Mutating an antibody against a DUF2190 domain

The target is a DUF2190 domain-containing protein from Pseudomonadota: MANPGFIKTYDAGAAITPYTIVKFTGTDFQVIPAAAVGDSLAGVTTEIASNSGERVDVVHSGCAYVQAGGTIAAGDPITTNASGQAVKAAPASGANNNCIGRARQSAVSGDVFEVLLDFFTLQG

The starting antibody Fv, with its heavy and light chains each numbered sequentially, is: VH: QVQLQQSGAELARPGASVKLSCKASGYSFTLSSISWVKQRTGQGLEWIGENDLLSGNLYHNEKFRGKATLTADKSSSTAYVQLSSLTSEDSAVYFCARRELLTHDVYWGQGTLVTVSA VL: DVLMTQTPLSLPVSLGDQASISCRSSQSFGESRAKAGLEWYLQKPGQSPKLLIYKLSNRASGVPDRFSGSGSGTDFTLKISRVEAEDLGVYYCFQRLEEPQTFGGGTKLEIK

Co-folded model of the target and the binder:
């Protein structure tokens, strides 16, 4: 069981599936699914899906479950793919990947797995 | 116990299409994925593809691209595979398998026999 | 495609014997990758497959501890420490690390 720290409620600026990495949109208190490694990552949603215009809970700290969008090893730095799914951060030389934290367990694409949230930027 | 109930056997002519169903029971249908697996008589298992019900993504074995179309109806907790342009090579048992994404539990349906004969 | 090659194709044993089933992949998986997506299934005669081992070495719910999985690189093994009559059937390895996901060709465990 994940042990979340802070959970805060936001406005969903789009439909958001469960266990999805979300980003700030620039509108106060609004998030949408993250789509790029440079996005302003807010955290991970819970098991509850939200439609556009609904409220959505976002886990900001502690441990959170997130869906893998690729193969993950325990300890990997975690960033987003184009669909808000977790992938191993592997920035090219000189590029930056914003990360939500590190994997606590291995996973293959589609698995829901645990990340220890600790936001940082990884430079290649 | 049966957690997945598959539709009944199909007898079809070459060139026809059939749509097989796989009905799941219980909660959390969308916190799972549904895979489809082909087994010809006396032969091994072949992965057709997967419908990830959490993300909505579909994953296909390219060998079955155009042959097998995967869909699902979340309101009825039912996954489908449609097999098109049937040939004798499509005669097989087709299984669905449900993977719980958090627990790694995998449950299999009983299989649906498809027979393609002239 | 990743080819999963199982040996032997048929494995006759006496009850109480140890059985060992080998699966070799056509490409190497690193230790951490293999742990994420290497599985073993049993299909008893006339039945659907049943998950035995997931993530290389973890027993699925209800699977007795006489079953164990291991391996690395290209070589993976399922061991049954004391074969019982209910273990009869065809064993398949399975990888979900690369698309398409692929099964091994199967190993038929037969009681002498």
């Amino acid at each position: 069981m994940a042990n979340p720290g802070f959970i805060k409620t936001y406005d969903a600026g789009a439909a958001i599936t469960p266990y999805t990495i979300v980003k700030f949109t620039g509108t106060d208190f609004q998030v949408i699914p993250a789509a790029a490694v440079g996005d302003s990552l807010a955290g991970v949603t819970t098991e509850i899906a939200s439609n556009s215009g609904e409220r959505v809970d976002v886990v900001h700290s502690g441990c959170a479950y997130v869906q893998a969008g690729g193969t993950i090893a325990a300890g990997d730095p975690i960033t987003t793919n184009a669909s808000g799914q977790a992938v191993k951060a592997a920035p090219a030389s000189g590029a930056n990947n914003n990360c939500i934290g590190r994997a606590r367990q291995s996973a293959v694409s589609g698995d829901v797995f645990e990340v220890l949230l600790d936001f940082f930027t990884l430079q290649g | 116990q049966v957690q997945l109930q598959q539709s009944g056997a199909e007898l079809a002519r070459p060139g026809a299409s059939v749509k097989l169903s796989c009905k799941a029971s219980g909660y959390s249908f969308t916190l799972s994925s549904i895979s489809w697996v082909k087994q010809r008589t006396g032969q091994g298992l072949e992965w057709i593809g997967e419908n990830d019900l959490l993300s909505g993504n579909l994953y296909h074995n390219e060998k079955f691209r155009g042959k097998a179309t995967l869909t699902a109806d979340k309101s009825s907790s039912t996954a489908y595979v449609q097999l098109s342009s049937l040939t004798s090579e499509d005669s097989a048992v087709y299984f669905c398998a449900r993977r719980e994404l958090l627990t790694h539990d995998v449950y299999w349906g009983q299989g649906t026999l498809v027979t393609v004969s002239a | 495609d990743v080819l999963m090659t199982q040996t032997p194709l048929s494995l006759p044993v006496s009850l109480g014997d140890q059985a060992s089933i080998s699966c070799r992949s056509s490409q190497s998986f690193g230790e951490s990758r293999a742990k994420a997506g290497l599985e073993w299934y049993l299909q008893k005669p006339g039945q659907s497959p049943k998950l035995l081992i997931y993530k290389l070495s973890n027993r699925a719910s209800g699977v007795p501890d006489r079953f164990s999985g291991s391996g690395s690189g290209t070589d993976f093994t399922l061991k049954i420490s004391r074969v019982e009559a209910e273990d009869l059937g065809v064993y398949y390895c399975f990888q979900r690390l690369e698309e398409p996901q692929t099964f091994g060709g199967g190993t038929k465990l037969e009681i002498k």

All structures and binding effects here come from computation rather than measurement.

What does heavy Leu54Gln do? This variant is predicted to bind far worse than the start. Leu54, in CDR-H2, rests against the target's Pro18 and Gln67, whereas with glutamine the antibody finds no reliable placement. Trading a nonpolar side chain for an amide probably spoils the fit against the proline ring.

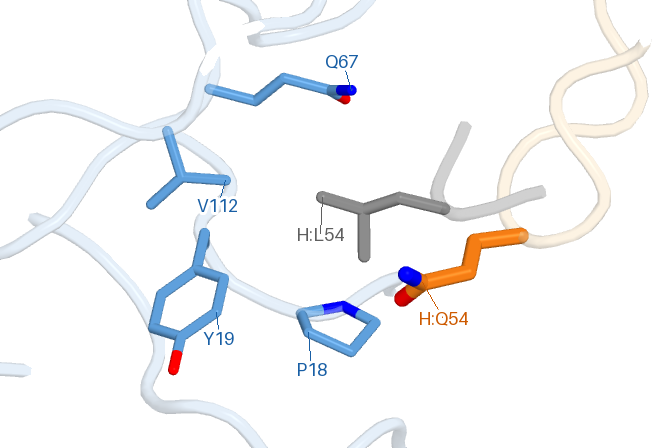
Heavy Leu54Gln laid onto the earlier design's pose near Pro18, Tyr19, Gln67 and Val112, with the old side chain gray, the new one orange and target residues blue. Dashes in these pictures mark polar contacts in a single prediction; the discussion ignores those that don't recur across predictions.

How about an aromatic residue there, with heavy Leu54Tyr? Predicted binding is far worse than for the start. Again no dependable model of the complex emerges, so there are no new contacts to read. Taken together, the two substitutions suggest that this spot suits a compact aliphatic side chain.

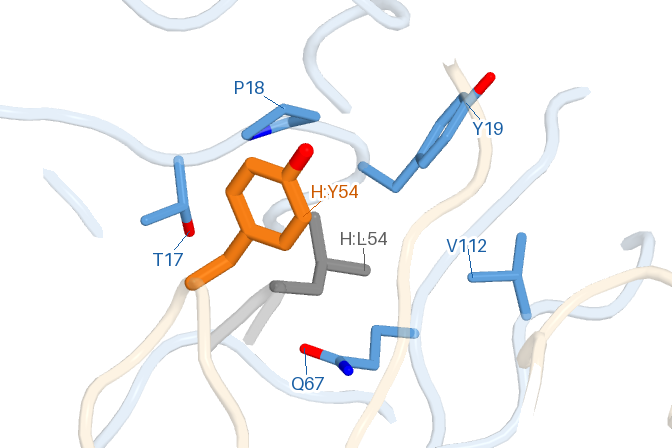
Heavy Leu54Tyr with the target's Thr17, Pro18, Tyr19, Gln67 and Val112.

What happens next door, with heavy Ser55Pro? The variant is predicted to bind far worse, and the start remains the current lead. Ser55 only grazes the target's Gln67 and Gln85, yet with proline the binding position becomes uncertain. Proline restricts the backbone and lacks an amide hydrogen, so it may disturb the loop that presents Leu54.

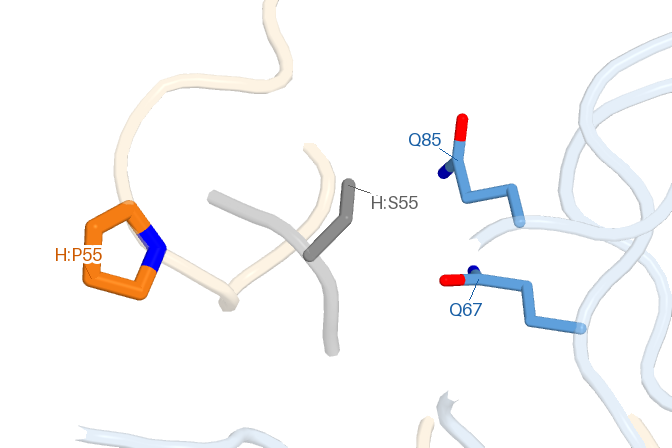
Heavy Ser55Pro laid onto the earlier design's pose, beside the target's Gln67 and Gln85.

What comes of light Leu97Ile, in CDR-L3? It is predicted to bind better and becomes the current lead. Leu97 makes only glancing contact with the target's Thr71 and Val108, while Ile97 forms a hydrogen bond to Thr71 through its own backbone. Isoleucine branches closer to the main chain than leucine does, which may settle the loop in a position that allows this bond.

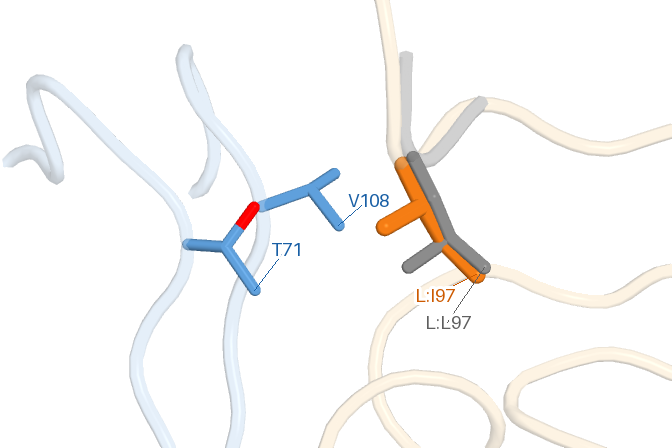
Light Leu97Ile with the target's Thr71 and Val108.

How does the current lead respond to heavy Leu102Arg, in CDR-H3? Predicted binding improves, and this mutation is carried forward with light Ile97. Leu102 lies against the target's Tyr65 and Val112. Arginine keeps that packing and adds a hydrogen bond to Tyr65, while neighboring heavy Leu101 gains contact with the target's Asp111. The long hydrocarbon stem of arginine can plausibly stand in for leucine, leaving its polar tip free to engage the tyrosine.

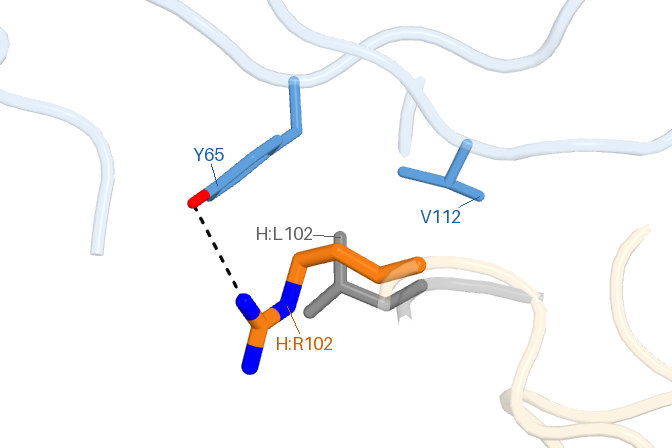
Heavy Leu102Arg with the target's Tyr65 and Val112.

What about heavy Asp52Tyr, back in CDR-H2? The prediction is for far worse binding than the current lead. Asp52 hydrogen-bonds to the target's Gln67; tyrosine instead bonds to the backbone of Ser109 and leans on Gly110. Elsewhere, heavy Leu54 loses the target's Tyr19, heavy Leu101 loses Asp111, and light Arg33 loses Thr71. The large ring seems to make its own contacts at the expense of the wider fit.

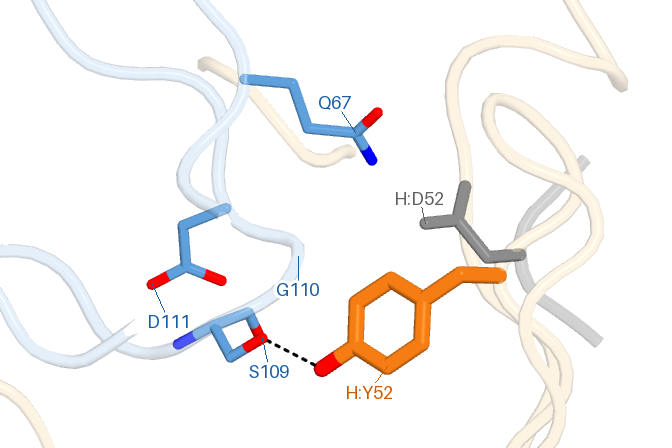
Heavy Asp52Tyr with the target's Gln67, Ser109, Gly110 and Asp111.

What if both chains change at once, with heavy Leu31Val/light Gly37Asp? The pair is predicted to bind far worse. In CDR-H1, Leu31 packs against the target's Pro18, but the shorter valine merely brushes Tyr19. In CDR-L1, Asp37 stays at the fringe of the target's Val108, as glycine does. The antibody shifts on the target, and heavy Leu54, heavy Leu101 and light Arg33 give up their contacts with Tyr19, Asp111 and Thr71, respectively. Neither mutation is tested alone, so the cost cannot be assigned to either.

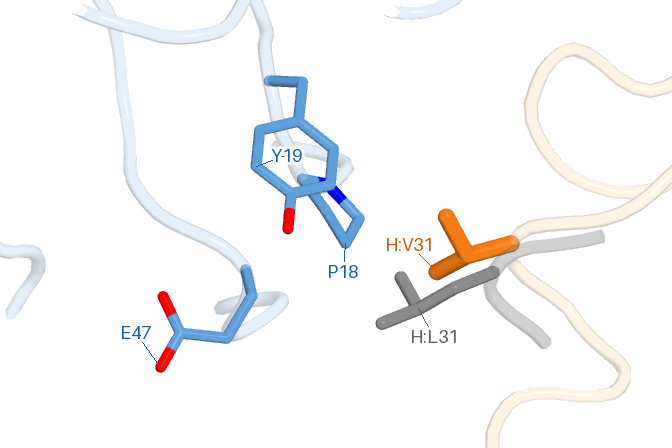
Heavy Leu31Val, from the variant that also carries light Gly37Asp, with the target's Pro18, Tyr19 and Glu47.

How does heavy Ser55Pro fare now that light Ile97 and heavy Arg102 are present? It is predicted to bind far worse than the current lead. This time the model places proline against the target's Thr17 and Gln67, where serine only skims Gln67 and Gln85. Heavy Leu31 also picks up the target's Tyr19, and heavy Leu101 picks up Gly110. These added contacts do not explain the drop, though a strained loop remains a possible cause.

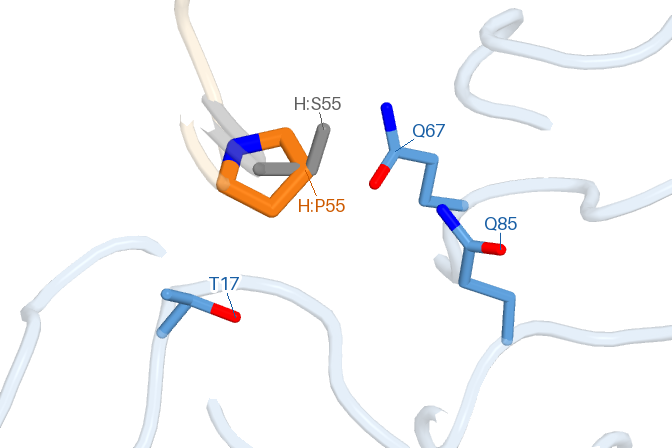
Heavy Ser55Pro with the target's Thr17, Gln67 and Gln85.

What is the effect of light Ala36Gln, in CDR-L1? Binding is predicted to be worse. Ala36 sits against the target's Ala107, and glutamine keeps that contact while adding a hydrogen bond to the backbone of Ile72. The contacts alone give no reason for the decline. Perhaps fitting a longer side chain here costs more than the bond returns.

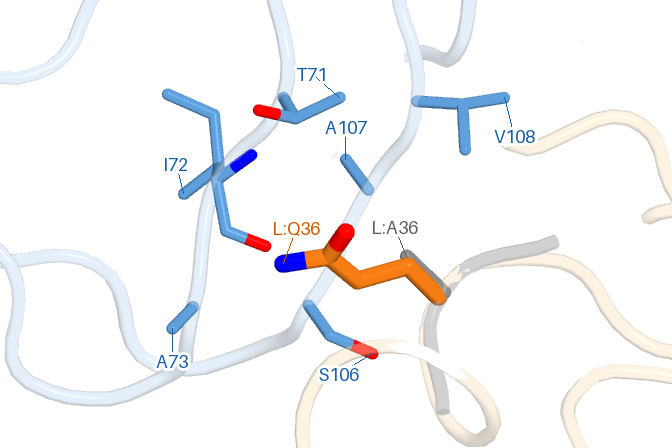
Light Ala36Gln with the target's Thr71, Ile72, Ala73, Ser106, Ala107 and Val108.

And one residue along, what does light Gly37Ile do? This variant is predicted to bind worse than the current lead. Isoleucine packs against the target's Val108, which glycine hardly reaches. However, light Lys35 loses its backbone hydrogen bond to the target's Ser106, light Ala36 leaves Ala107, and heavy Leu101 leaves Asp111. Making room for a side chain apparently pulls the neighboring residues out of place.

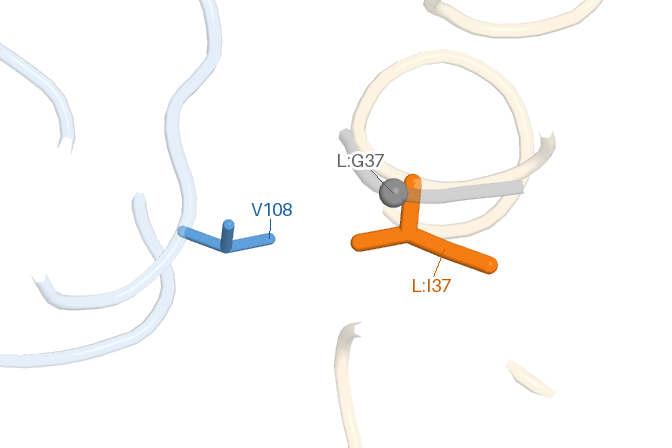
Light Gly37Ile with the target's Val108.

Where does light Ala36Val take us? Predicted binding is far worse. Valine extends alanine's contact with the target's Ala107 to Ser106 and Val108, but the backbone hydrogen bond from light Lys35 to Ser106 disappears, as does the contact of heavy Leu101 with Asp111. With both glutamine and valine falling short, position 36 appears to have little room to spare, especially for branching near the backbone.

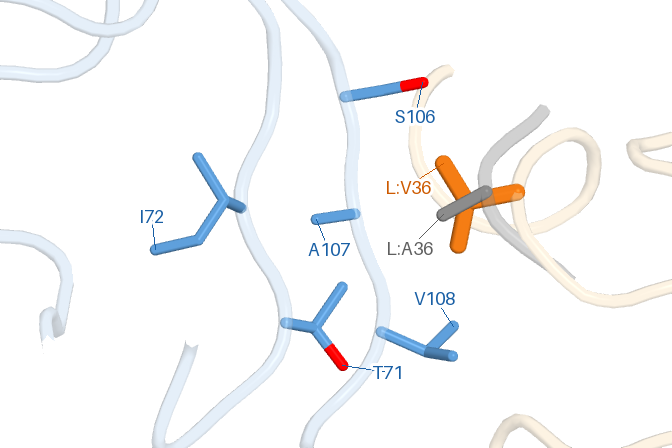
Light Ala36Val with the target's Thr71, Ile72, Ser106, Ala107 and Val108.

What about a positive charge, with light Gly37Lys? The variant is predicted to bind far worse. Glycine lies just within reach of the target's Val108, but with lysine no trustworthy arrangement of the complex is found. Acidic, hydrophobic and basic replacements have all appeared in poorer variants, although the acidic one came with a second mutation. The loop may need glycine's small size or its backbone freedom.

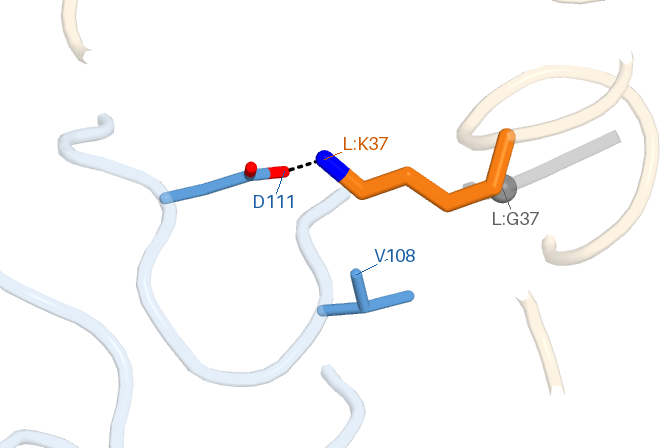
Light Gly37Lys with the target's Val108 and Asp111.

How does heavy Asp52Asn/Tyr59Leu, a pair within CDR-H2, compare? It is predicted to bind better, and both mutations join the current lead. Asn52 hydrogen-bonds to the backbone of the target's Gly110, replacing aspartate's bond to Gln67. Tyr59 only brushes the target's Ser109, and Leu59 has no lasting contact. Light Ser32 gains the target's Ala73, while heavy Leu54 loses Tyr19 and light Arg96 loses its packing on Val108. Asparagine keeps aspartate's size, unlike tyrosine, and can donate a hydrogen bond to a backbone carbonyl. That could help, but no variant separates its effect from that of Leu59.

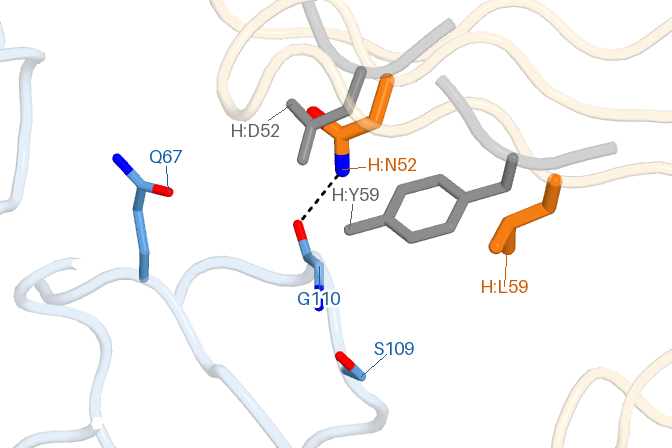
Heavy Asp52Asn/Tyr59Leu with the target's Gln67, Ser109 and Gly110.

What does heavy Leu101Tyr do in CDR-H3? It is predicted to bind far worse than the current lead. Leu101 packs on the target's Asp111 and Val112 and shares a main-chain hydrogen bond with Val112. Tyrosine keeps the packing but loses the bond. Heavy Arg102 also parts from Val112, heavy His104 from Asp111 and light Ser32 from Ala73, although heavy Leu54 regains Tyr19. The bulkier ring probably pushes the loop away from the target's strand.

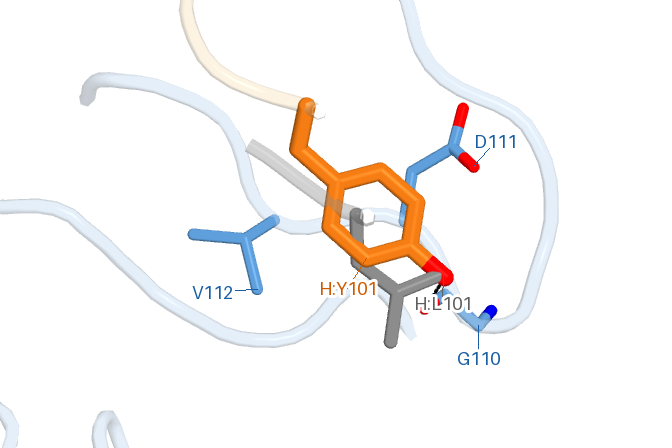
Heavy Leu101Tyr with the target's Gly110, Asp111 and Val112.

What follows from heavy Ser55Thr? Predicted binding is about the same, so the current lead keeps its serine. Threonine grazes the target's Gln67 and Gln85 as serine does, and Gly110 too. Heavy Leu101 loses Asp111 and light Ser32 loses Ala73, with little apparent cost. Unlike proline, threonine preserves the hydroxyl and the backbone amide hydrogen, which may be why it is tolerated.

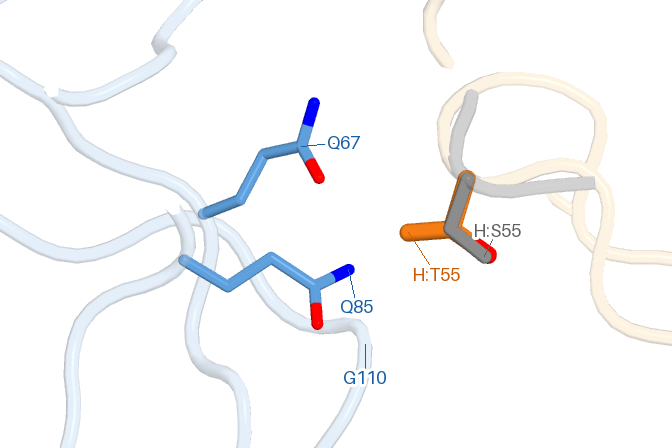
Heavy Ser55Thr with the target's Gln67, Gln85 and Gly110.

The best design overall carries heavy Asp52Asn/Tyr59Leu/Leu102Arg and light Leu97Ile. It has a confidently modelled interface and is predicted to bind far better than the start: VH: QVQLQQSGAELARPGASVKLSCKASGYSFTLSSISWVKQRTGQGLEWIGENNLLSGNLLHNEKFRGKATLTADKSSSTAYVQLSSLTSEDSAVYFCARRELRTHDVYWGQGTLVTVSA VL: DVLMTQTPLSLPVSLGDQASISCRSSQSFGESRAKAGLEWYLQKPGQSPKLLIYKLSNRASGVPDRFSGSGSGTDFTLKISRVEAEDLGVYYCFQRIEEPQTFGGGTKLEIK

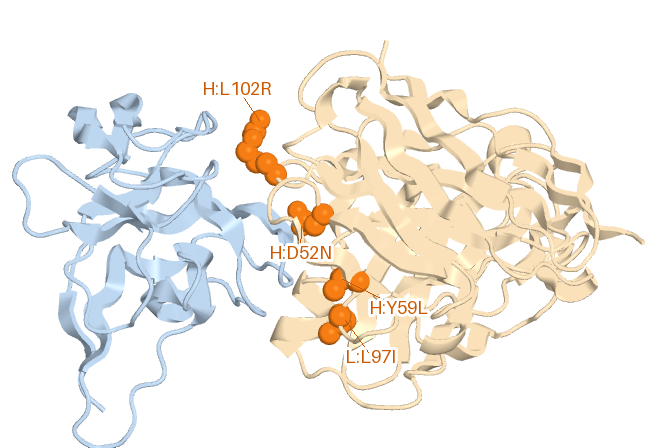
The whole final complex, with the target pale blue, the binder pale orange and the side chains that differ from the start as orange spheres.

So what does this target want from a binder? The predictions favor a CDR-H3 held close to the target's strand at Asp111 and Val112. Heavy Leu101 supplies packing and a main-chain hydrogen bond, heavy His104 rests on Asp111, and light Arg96 forms a salt bridge with it. At heavy 102, they favor arginine, which can both pack against and hydrogen-bond to the target's Tyr65. Around the target's Pro18, they favor leucine at heavy 54, supported by heavy Leu31. Heavy 52 appears to suit a small polar residue, with asparagine, tested only alongside Leu59, reaching the backbone of Gly110, and heavy 55 accepts serine or threonine.

On the light chain, the predictions favor keeping Ala36 and Gly37 small. In the best design, Ser32 and Arg33 meet the target's Ala73 and Thr71, Ala36 meets Ala107, and Lys35 and Lys55 hydrogen-bond with Ser106. Isoleucine is favored at light 97, though its bond to Thr71 is not among that design's steady contacts. The changes to avoid are tyrosine at heavy 52, 54 or 101, glutamine at heavy 54, proline at heavy 55, and larger side chains at light 36 or 37. A new contact is often a poor trade in these models when it displaces those around it.